How does a nanobody hold a helical surface that mixes oily and charged side chains? Leucines and alanines offer nonpolar surface to bury, but they lie among acidic and polar groups that are costly to pull out of water without a partner. This is the problem posed by our target, a DC-UbP/UBTD2 N-terminal domain-containing protein.

Target sequence: MGCASSTPVEEGTTGSNPFDALPAKEKPTKQYARPKWKSQEPMTLSQLQKKREEFWDTQPHYGGDRNIWDALKAACEADQETAKLLIESAGIIVAAHDMTVCYDERGAKYELPKYVLSEPVNLAKDQ

Starting nanobody: QVQLQESGGGLVQPGGSLRLSCAASGSVVSSSHVGWYRQAPGKQREPVAISLNNGGTAYAEPVKGRFTISRDNAQNKVYLQMNSLKPEDTAVYYCWLRRVSTGAESWGQGTQVTVSS

Predicted structure:
């Protein structure tokens, strides 16, 4: 069963779409929404941060490029414009509108759980 | 709390060069992401160059190939070499640092760069 789908290469495409010129208005457009989610059991910020560090510490051991993982972590912790800069400079392709699915230029897949991308709507207070 | 002091800004002719320097309090640069942001009159502050603590770098498209970020972990300093300067580069430039271990951010007070004949 062949499931290879390739995007046609657009050789010679000039970037002449009507938005290549400077926009009339410079306000940013929304590129990546962060997911909205609710944890099964309420967690505190401290518990969330520990869970995030465990994710970032362990995932590179299971695959992917360490430099891509580092860029993704920095992007998750950054504001929107800085995250965009880091993602684009690293050649990361965001396949889901909320950053939960990313690819590098070699086709390796990076899945980001919602808890590294945003706080849950039911965050509990720390004890 | 990390304090950041920028220096090296000034007035320069188009096509000229400047080197911005940022001194951080404490020995934190080696364990941090560092960068430079700029804000031109009437515009939002924007990232210019980022150096991740793992050595990766990222540059905004308008400065790519002209600006180079570097760091000196031993001297706890961050630099921005700016070549082939254009009037559009006129802005206040801010040093930025984020501690990897805590996520704590620090900002400098800014240094003015003016590119005009």
């Amino acid at each position: 069963m062949g499931c290879a789908s390739s995007t046609p290469v657009e050789e010679g495409t000039t970037g002449s779409n009507p938005f290549d010129a400077l926009p009339a208005k410079e306000k940013p457009t929304k590129q990546y929404a962060r997911p909205k989610w609710k944890s099964q059991e309420p967690m505190t910020l401290s518990q969330l941060q520990k869970k995030r560090e465990e994710f970032w510490d362990t995932q590179p051991h299971y695959g992917g490029d360490r430099n891509i993982w580092d860029a993704l972590k920095a992007a998750c912790e950054a504001d929107q414009e800085t995250a965009k800069l880091l993602i684009e400079s690293a050649g990361i392709i965001v396949a889901a509108h909320d950053m939960t699915v990313c690819y590098d230029e070699r086709g390796a897949k990076y899945e980001l759980p919602k808890y590294v991308l945003s706080e849950p709507v039911n965050l509990a207070k720390d004890q | 709390q990390v304090q950041l002091q920028e220096s090296g800004g000034g007035l320069v002719q188009p096509g000229g060069s400047l080197r911005l320097s940022c001194a951080a309090s404490g020995s934190v640069v080696s364990s941090s992401h560092v960068g430079w942001y700029r804000q031109a009159p009437g515009k939002q502050r924007e990232p210019v160059a980022i150096s991740l603590n793992n050595g990766g770098t990222a540059y905004a498209e308008p400065v790519k190939g002209r600006f180079t970020i570097s760091r000196d972990n031993a001297q706890n300093k961050v630099y921005l070499q700016m070549n082939s300067l254009k009037p559009e580069d006129t802005a206040v430039y801010y040093c930025w640092l984020r501690r990897v271990s805590t996520g704590a951010e620090s900002w400098g007070q800014g240094t003015q760069v003016t590119v005009s004949s």

Residues are numbered sequentially along each chain, without an antibody numbering scheme, and every mutation is in the nanobody. All structures and binding changes here are computed predictions, not laboratory observations.

## Mutant 1: all three loops

What happens with His33Tyr in CDR1, Ile50Arg and Leu52Thr in CDR2, and Arg98Tyr in CDR3?

Result: Predicted affinity falls sharply, and no reliable complex emerges. In the starting design, Ile50 and Leu52 cover the target's Leu86, while Arg98 hydrogen-bonds to the backbone of its Glu77. Bringing charge and polarity to a leucine is plausibly costly, though no mutation is isolated.

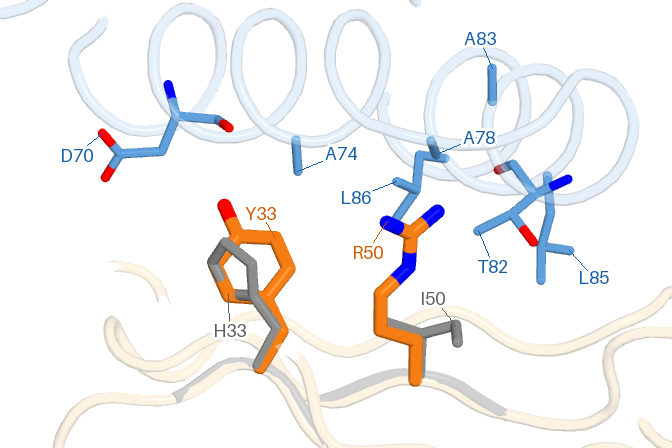
Ile50Arg and His33Tyr overlaid on the earlier pose near target Asp70, Ala74, Thr82 and Leu86, with old side chains gray, new ones orange and target residues blue. Each close-up shows one of several predicted models, with close polar atoms joined by dashes; the description keeps to bonds found in a majority of the models.

## Mutant 2: nonpolar exchanges

How does the nanobody respond to Ile50Leu, Leu52Phe, Thr57Ile and Arg98Gly?

Result: The modelled interaction gets much weaker, with no trustworthy pose. Positions 50 and 52 stay hydrophobic, so shape may matter beside the target's Leu86. Losing the arginine that reaches its Glu77 is another possible cause.

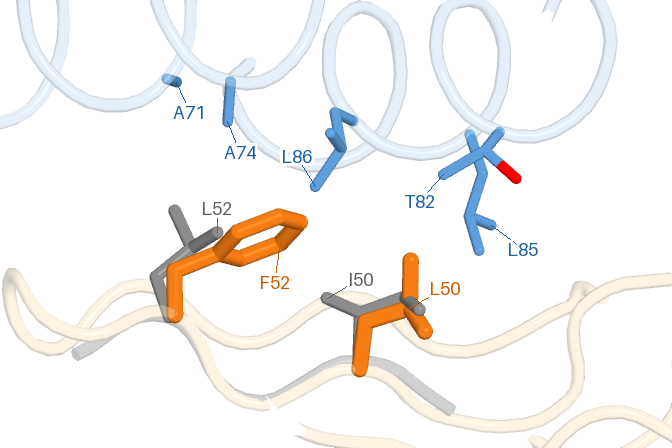
Leu52Phe and Ile50Leu overlaid on the earlier pose near target Ala71, Thr82 and Leu86.

## Mutant 3: along CDR2

What follows from Ile50Val, Leu52Tyr, Asn54Glu and Tyr59His?

Result: Predicted affinity drops steeply, and the binder's placement is uncertain. Asn54 hydrogen-bonds to the target's Asp70, which a glutamate might repel. Tyrosine could also crowd the space Leu52 occupies.

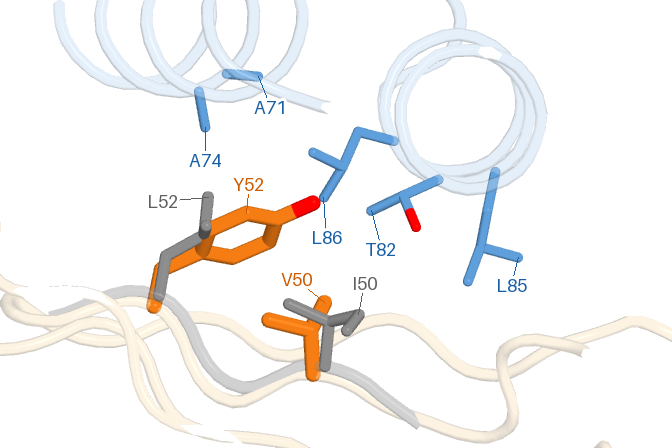
Leu52Tyr and Ile50Val overlaid on the earlier pose near target Ala71, Leu85 and Leu86.

## Mutant 4: one carbon

What does Ile50Val do alone?

Result: The modelled interaction gets weaker. Isoleucine rests against the target's Thr82 and Leu86, whereas valine meets Leu85 and Leu86. Although the binder's Leu52 picks up target Ala71, the shorter side chain probably fills this pose less well.

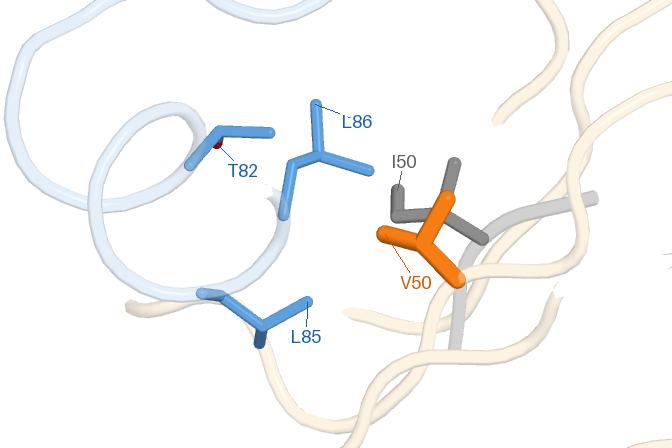
Ile50Val beside target Thr82, Leu85 and Leu86.

## Mutant 5: branched side chains

Where do Ile50Thr, Asn54Thr, Ala58Val and Tyr59Ile take us?

Result: To a large fall in predicted affinity, without a dependable pose. Threonine makes position 50 more polar beside the target's Leu86, and valine adds bulk where Ala58 meets its Leu85. Either could contribute, so we stay with the starting design.

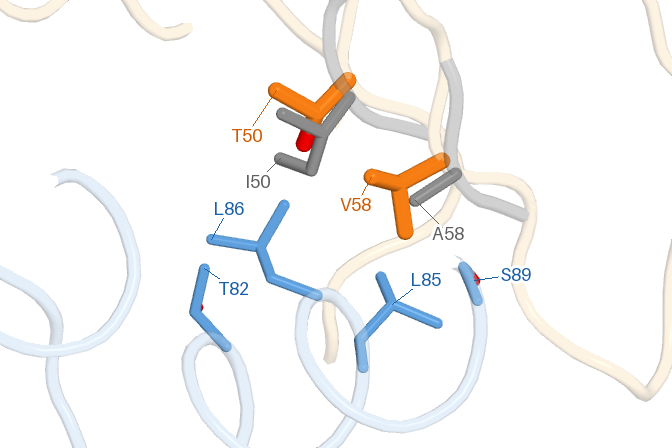
Ala58Val and Ile50Thr overlaid on the earlier pose near target Thr82, Leu85, Leu86 and Ser89.

## Mutant 6: a CDR3 charge

What is the effect of Arg99Leu?

Result: Predicted affinity rises, making this the best design so far. Neither arginine nor leucine touches the target consistently, so direct contacts do not explain the gain. An effect on loop shape is conceivable. Leu99 is carried forward.

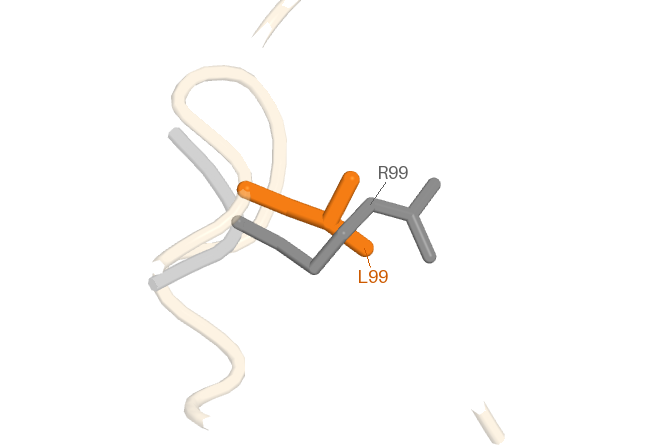
Arg99Leu, with no target residue near enough to draw.

## Mutant 7: aromatic and polar residues

On that background, how do Leu52Phe, Thr57Asp, Tyr59Trp and Arg98Asn fare?

Result: The modelled interaction weakens greatly, leaving no credible complex. Leu52 now sits against the target's Ala71 and Leu86, where a rigid ring may not fit. Asparagine also lacks the reach and charge of Arg98.

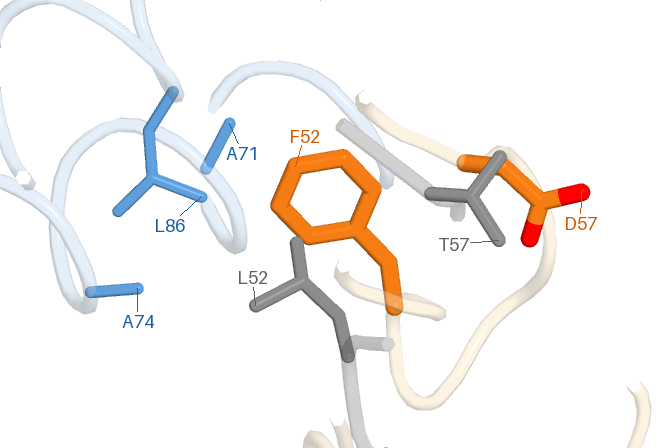
Leu52Phe and Thr57Asp with target Ala71, Ala74 and Leu86.

## Mutant 8: three aspartates

What if we combine Asn54Ser, Thr57Asp, Tyr59Asp and Arg98Asp?

Result: Predicted affinity falls a long way. The pose shifts, and Asp98 lies near the target's Glu77, replacing a hydrogen bond with likely repulsion. Ser54 keeps the bond to target Asp70 but loses one that Asn54 makes to Asn67. Positions 57 and 59 remain peripheral.

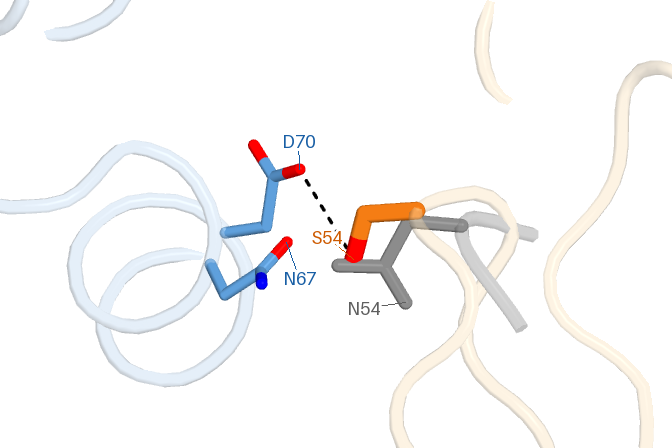
Asn54Ser beside target Asn67 and Asp70.

## Mutant 9: new shapes in CDR2

What comes of Ile50Phe, Leu52Ile, Tyr59Lys and Arg98Thr?

Result: A much weaker modelled interaction, with the pose unresolved. Both side chains covering the target's Leu86 change shape, and the arginine beside its Glu77 disappears. We cannot separate these effects.

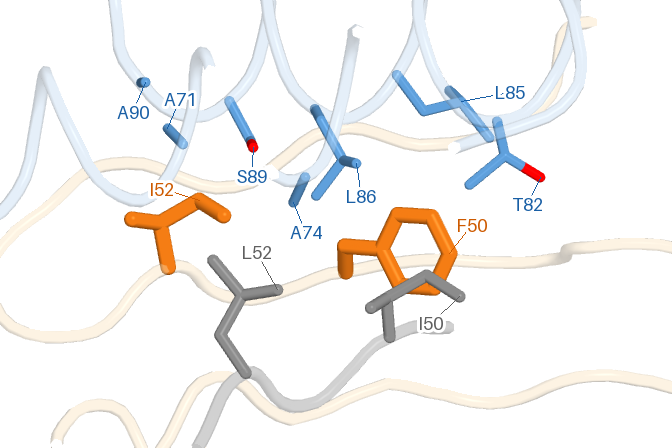
Ile50Phe and Leu52Ile with target Ala71, Thr82, Leu85 and Leu86.

## Mutant 10: positions 54, 58, 59 and 98

How does the interface take Asn54Ser, Ala58Val, Tyr59Gln and Arg98His?

Result: Predicted affinity declines heavily, and no convincing arrangement appears. Ala58 nestles against the target's Leu85 and Leu86, perhaps leaving little room for valine. The hydrogen bonds from Asn54 and Arg98 are also put at risk.

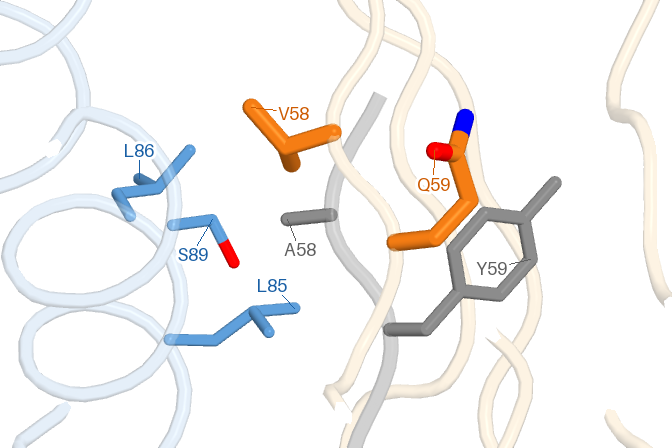
Ala58Val and Tyr59Gln with target Leu85, Leu86 and Ser89.

## Mutant 11: two histidines

What about Ile50Val, Asn53His, Tyr59Thr and Arg98His together?

Result: The modelled interaction gets stronger, and all four carry forward into the best design so far. The pose shifts. Leu52 leaves the target's Leu86 for Ser89 and Ala90, Val50 meets its Leu85 and Leu86, and His98 rests on its Ala74 instead of Glu77. His53 brushes target Asn67 and Asp70, where Asn53 had no lasting contact, while Asn54 loses its bond to Asp70.

Ile50Val alone lowered predicted affinity, so its companions or the new pose presumably compensate.

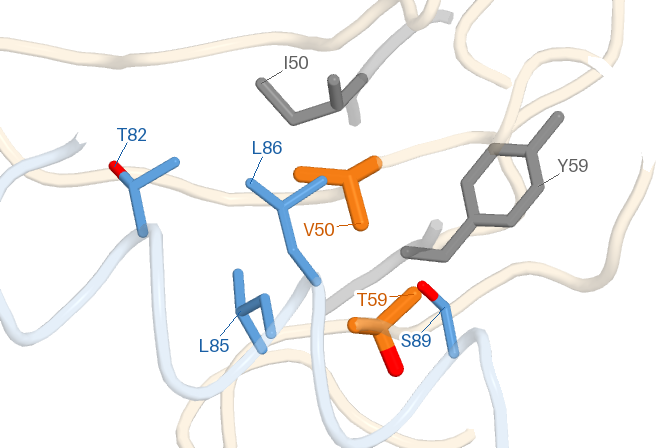
Ile50Val and Tyr59Thr with target Thr82, Leu85, Leu86 and Ser89.

## Mutant 12: two rings and two reversions

From there, what do His33Phe, Val50Ile, Thr59Phe and His98Arg do?

Result: Predicted affinity rises again, and this becomes the best design so far. His33 only grazed the target, but Phe33 lies against its Asp70, Ala71, Ala74 and Leu86, a largely nonpolar patch suited to a phenyl ring. Arg98 keeps the Ala74 contact and forms a salt bridge with target Glu77, while His53 gains a hydrogen bond to target Asn67. Ile50 has the same partners as valine, and Phe59 stays peripheral.

Some contacts go, including a backbone hydrogen bond between binder Gly56 and target Ser89. The ring at 33 and the salt bridge plausibly outweigh them, but neither is tested alone.

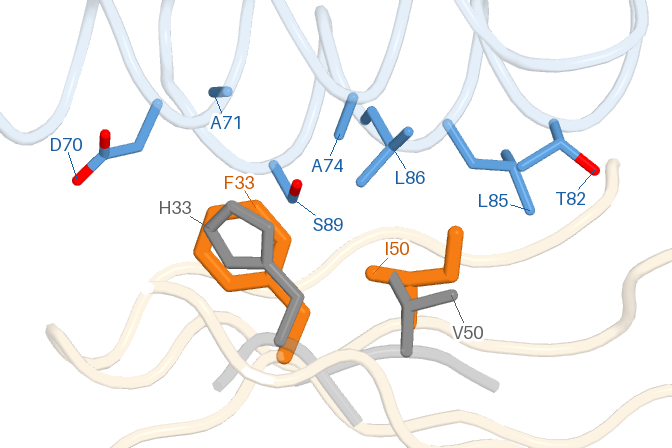
His33Phe and Val50Ile with target Asp70, Ala71, Ala74, Leu85 and Leu86.

## Mutant 13: redistributing bulk

What is the outcome of Leu52Gly, Asn54Tyr, Gly56Asp and Ala58Phe?

Result: The modelled interaction is far weaker and has no reliable geometry. Glycine removes the side chain lying against the target's Ser89 and Ala90. Phenylalanine may overfill the place where Ala58 meets its Leu85, Glu88 and Ser89.

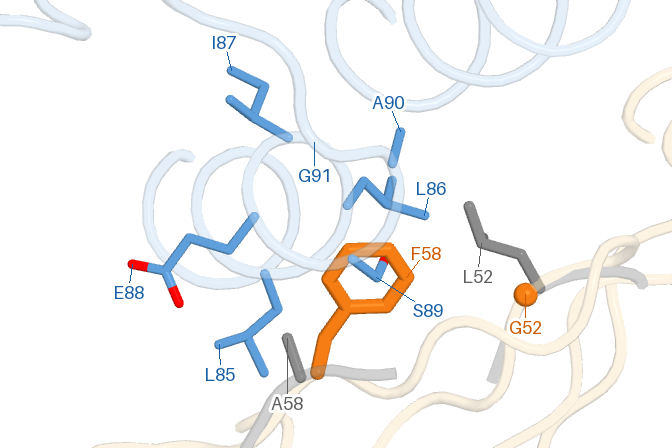
Ala58Phe and Leu52Gly overlaid on the earlier pose near target Leu85, Glu88, Ser89 and Ala90.

## Mutant 14: one hydroxyl

Does Phe59Tyr change anything?

Result: Predicted affinity is essentially unchanged. Both rings only skim the target's Leu85 and Glu88, so the hydroxyl apparently has little to do. Phe59 stays.

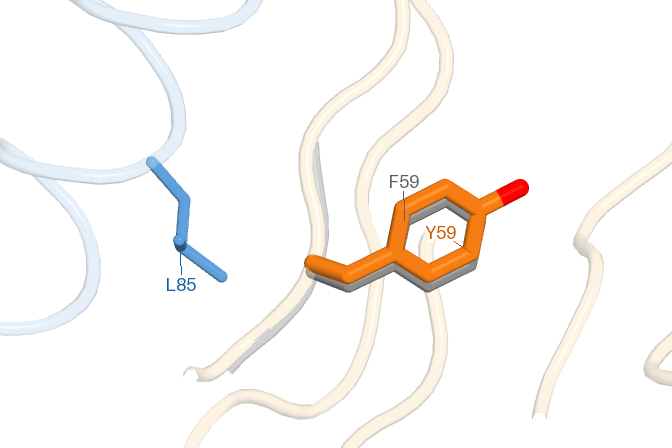
Phe59Tyr beside target Leu85.

## Mutant 15: moving the rings

What do we get from Phe33Leu, Ile50Phe, Phe59Tyr and Arg98Asp?

Result: Predicted affinity plunges, and the complex cannot be placed with confidence. Since Phe59Tyr alone is neutral, suspicion falls on the others. They reshape two contacts with the target's Leu86 and replace the positive partner of its Glu77 with an acid.

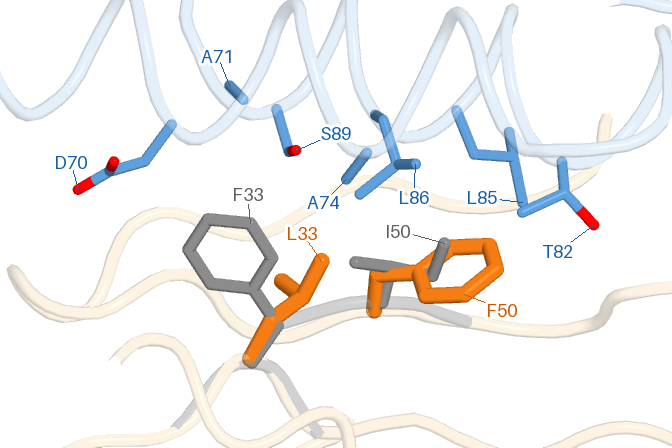
Ile50Phe and Phe33Leu overlaid on the earlier pose near target Ala71, Ala74, Leu85 and Leu86.

## What does this target want?

The overall best is mutant 12, which differs from the start by His33Phe, Asn53His, Tyr59Phe and Arg99Leu. Its predicted affinity is far higher, and its interface is modelled with confidence.

Final nanobody: QVQLQESGGGLVQPGGSLRLSCAASGSVVSSSFVGWYRQAPGKQREPVAISLHNGGTAFAEPVKGRFTISRDNAQNKVYLQMNSLKPEDTAVYYCWLRLVSTGAESWGQGTQVTVSS

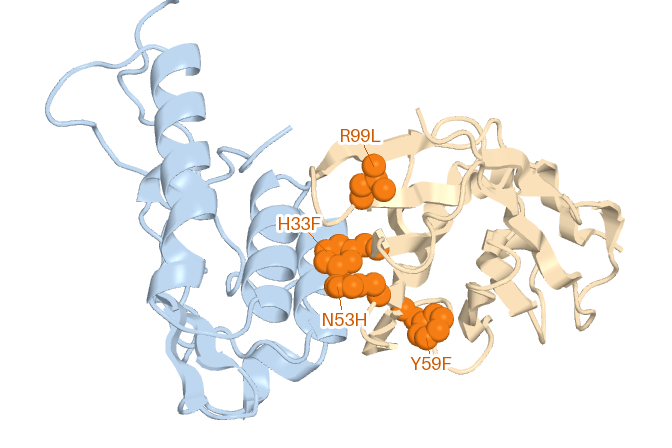
The whole final complex, with the target pale blue, the nanobody pale orange and side chains that differ from the start as orange spheres.

The predictions favor a fitted nonpolar center: binder Phe33 over the target's Ala71, Ala74 and Leu86, Ile50 against its Leu85 and Leu86, Leu52 by its Ser89 and Ala90, and a small Ala58 beside its Leu85. The framework contributes too, with Pro47 against target Glu81, Thr82 and Leu85, and Tyr37 hydrogen-bonded to Thr82.

Around that center, they favor polar His53 and Asn54 at the target's Asn67, and a long, positive Arg98 at its Glu77. In CDR3, Val100 lies against target Asp70, and leucine is preferred to arginine at 99 for reasons the contacts do not reveal. Position 59 accepts either phenylalanine or tyrosine.

The changes to be wary of are an acid at 98, extra bulk at 50 or 58, and replacement of Leu52 or Asn54. Each appears only in mutants with much lower predicted affinity, though always alongside other mutations.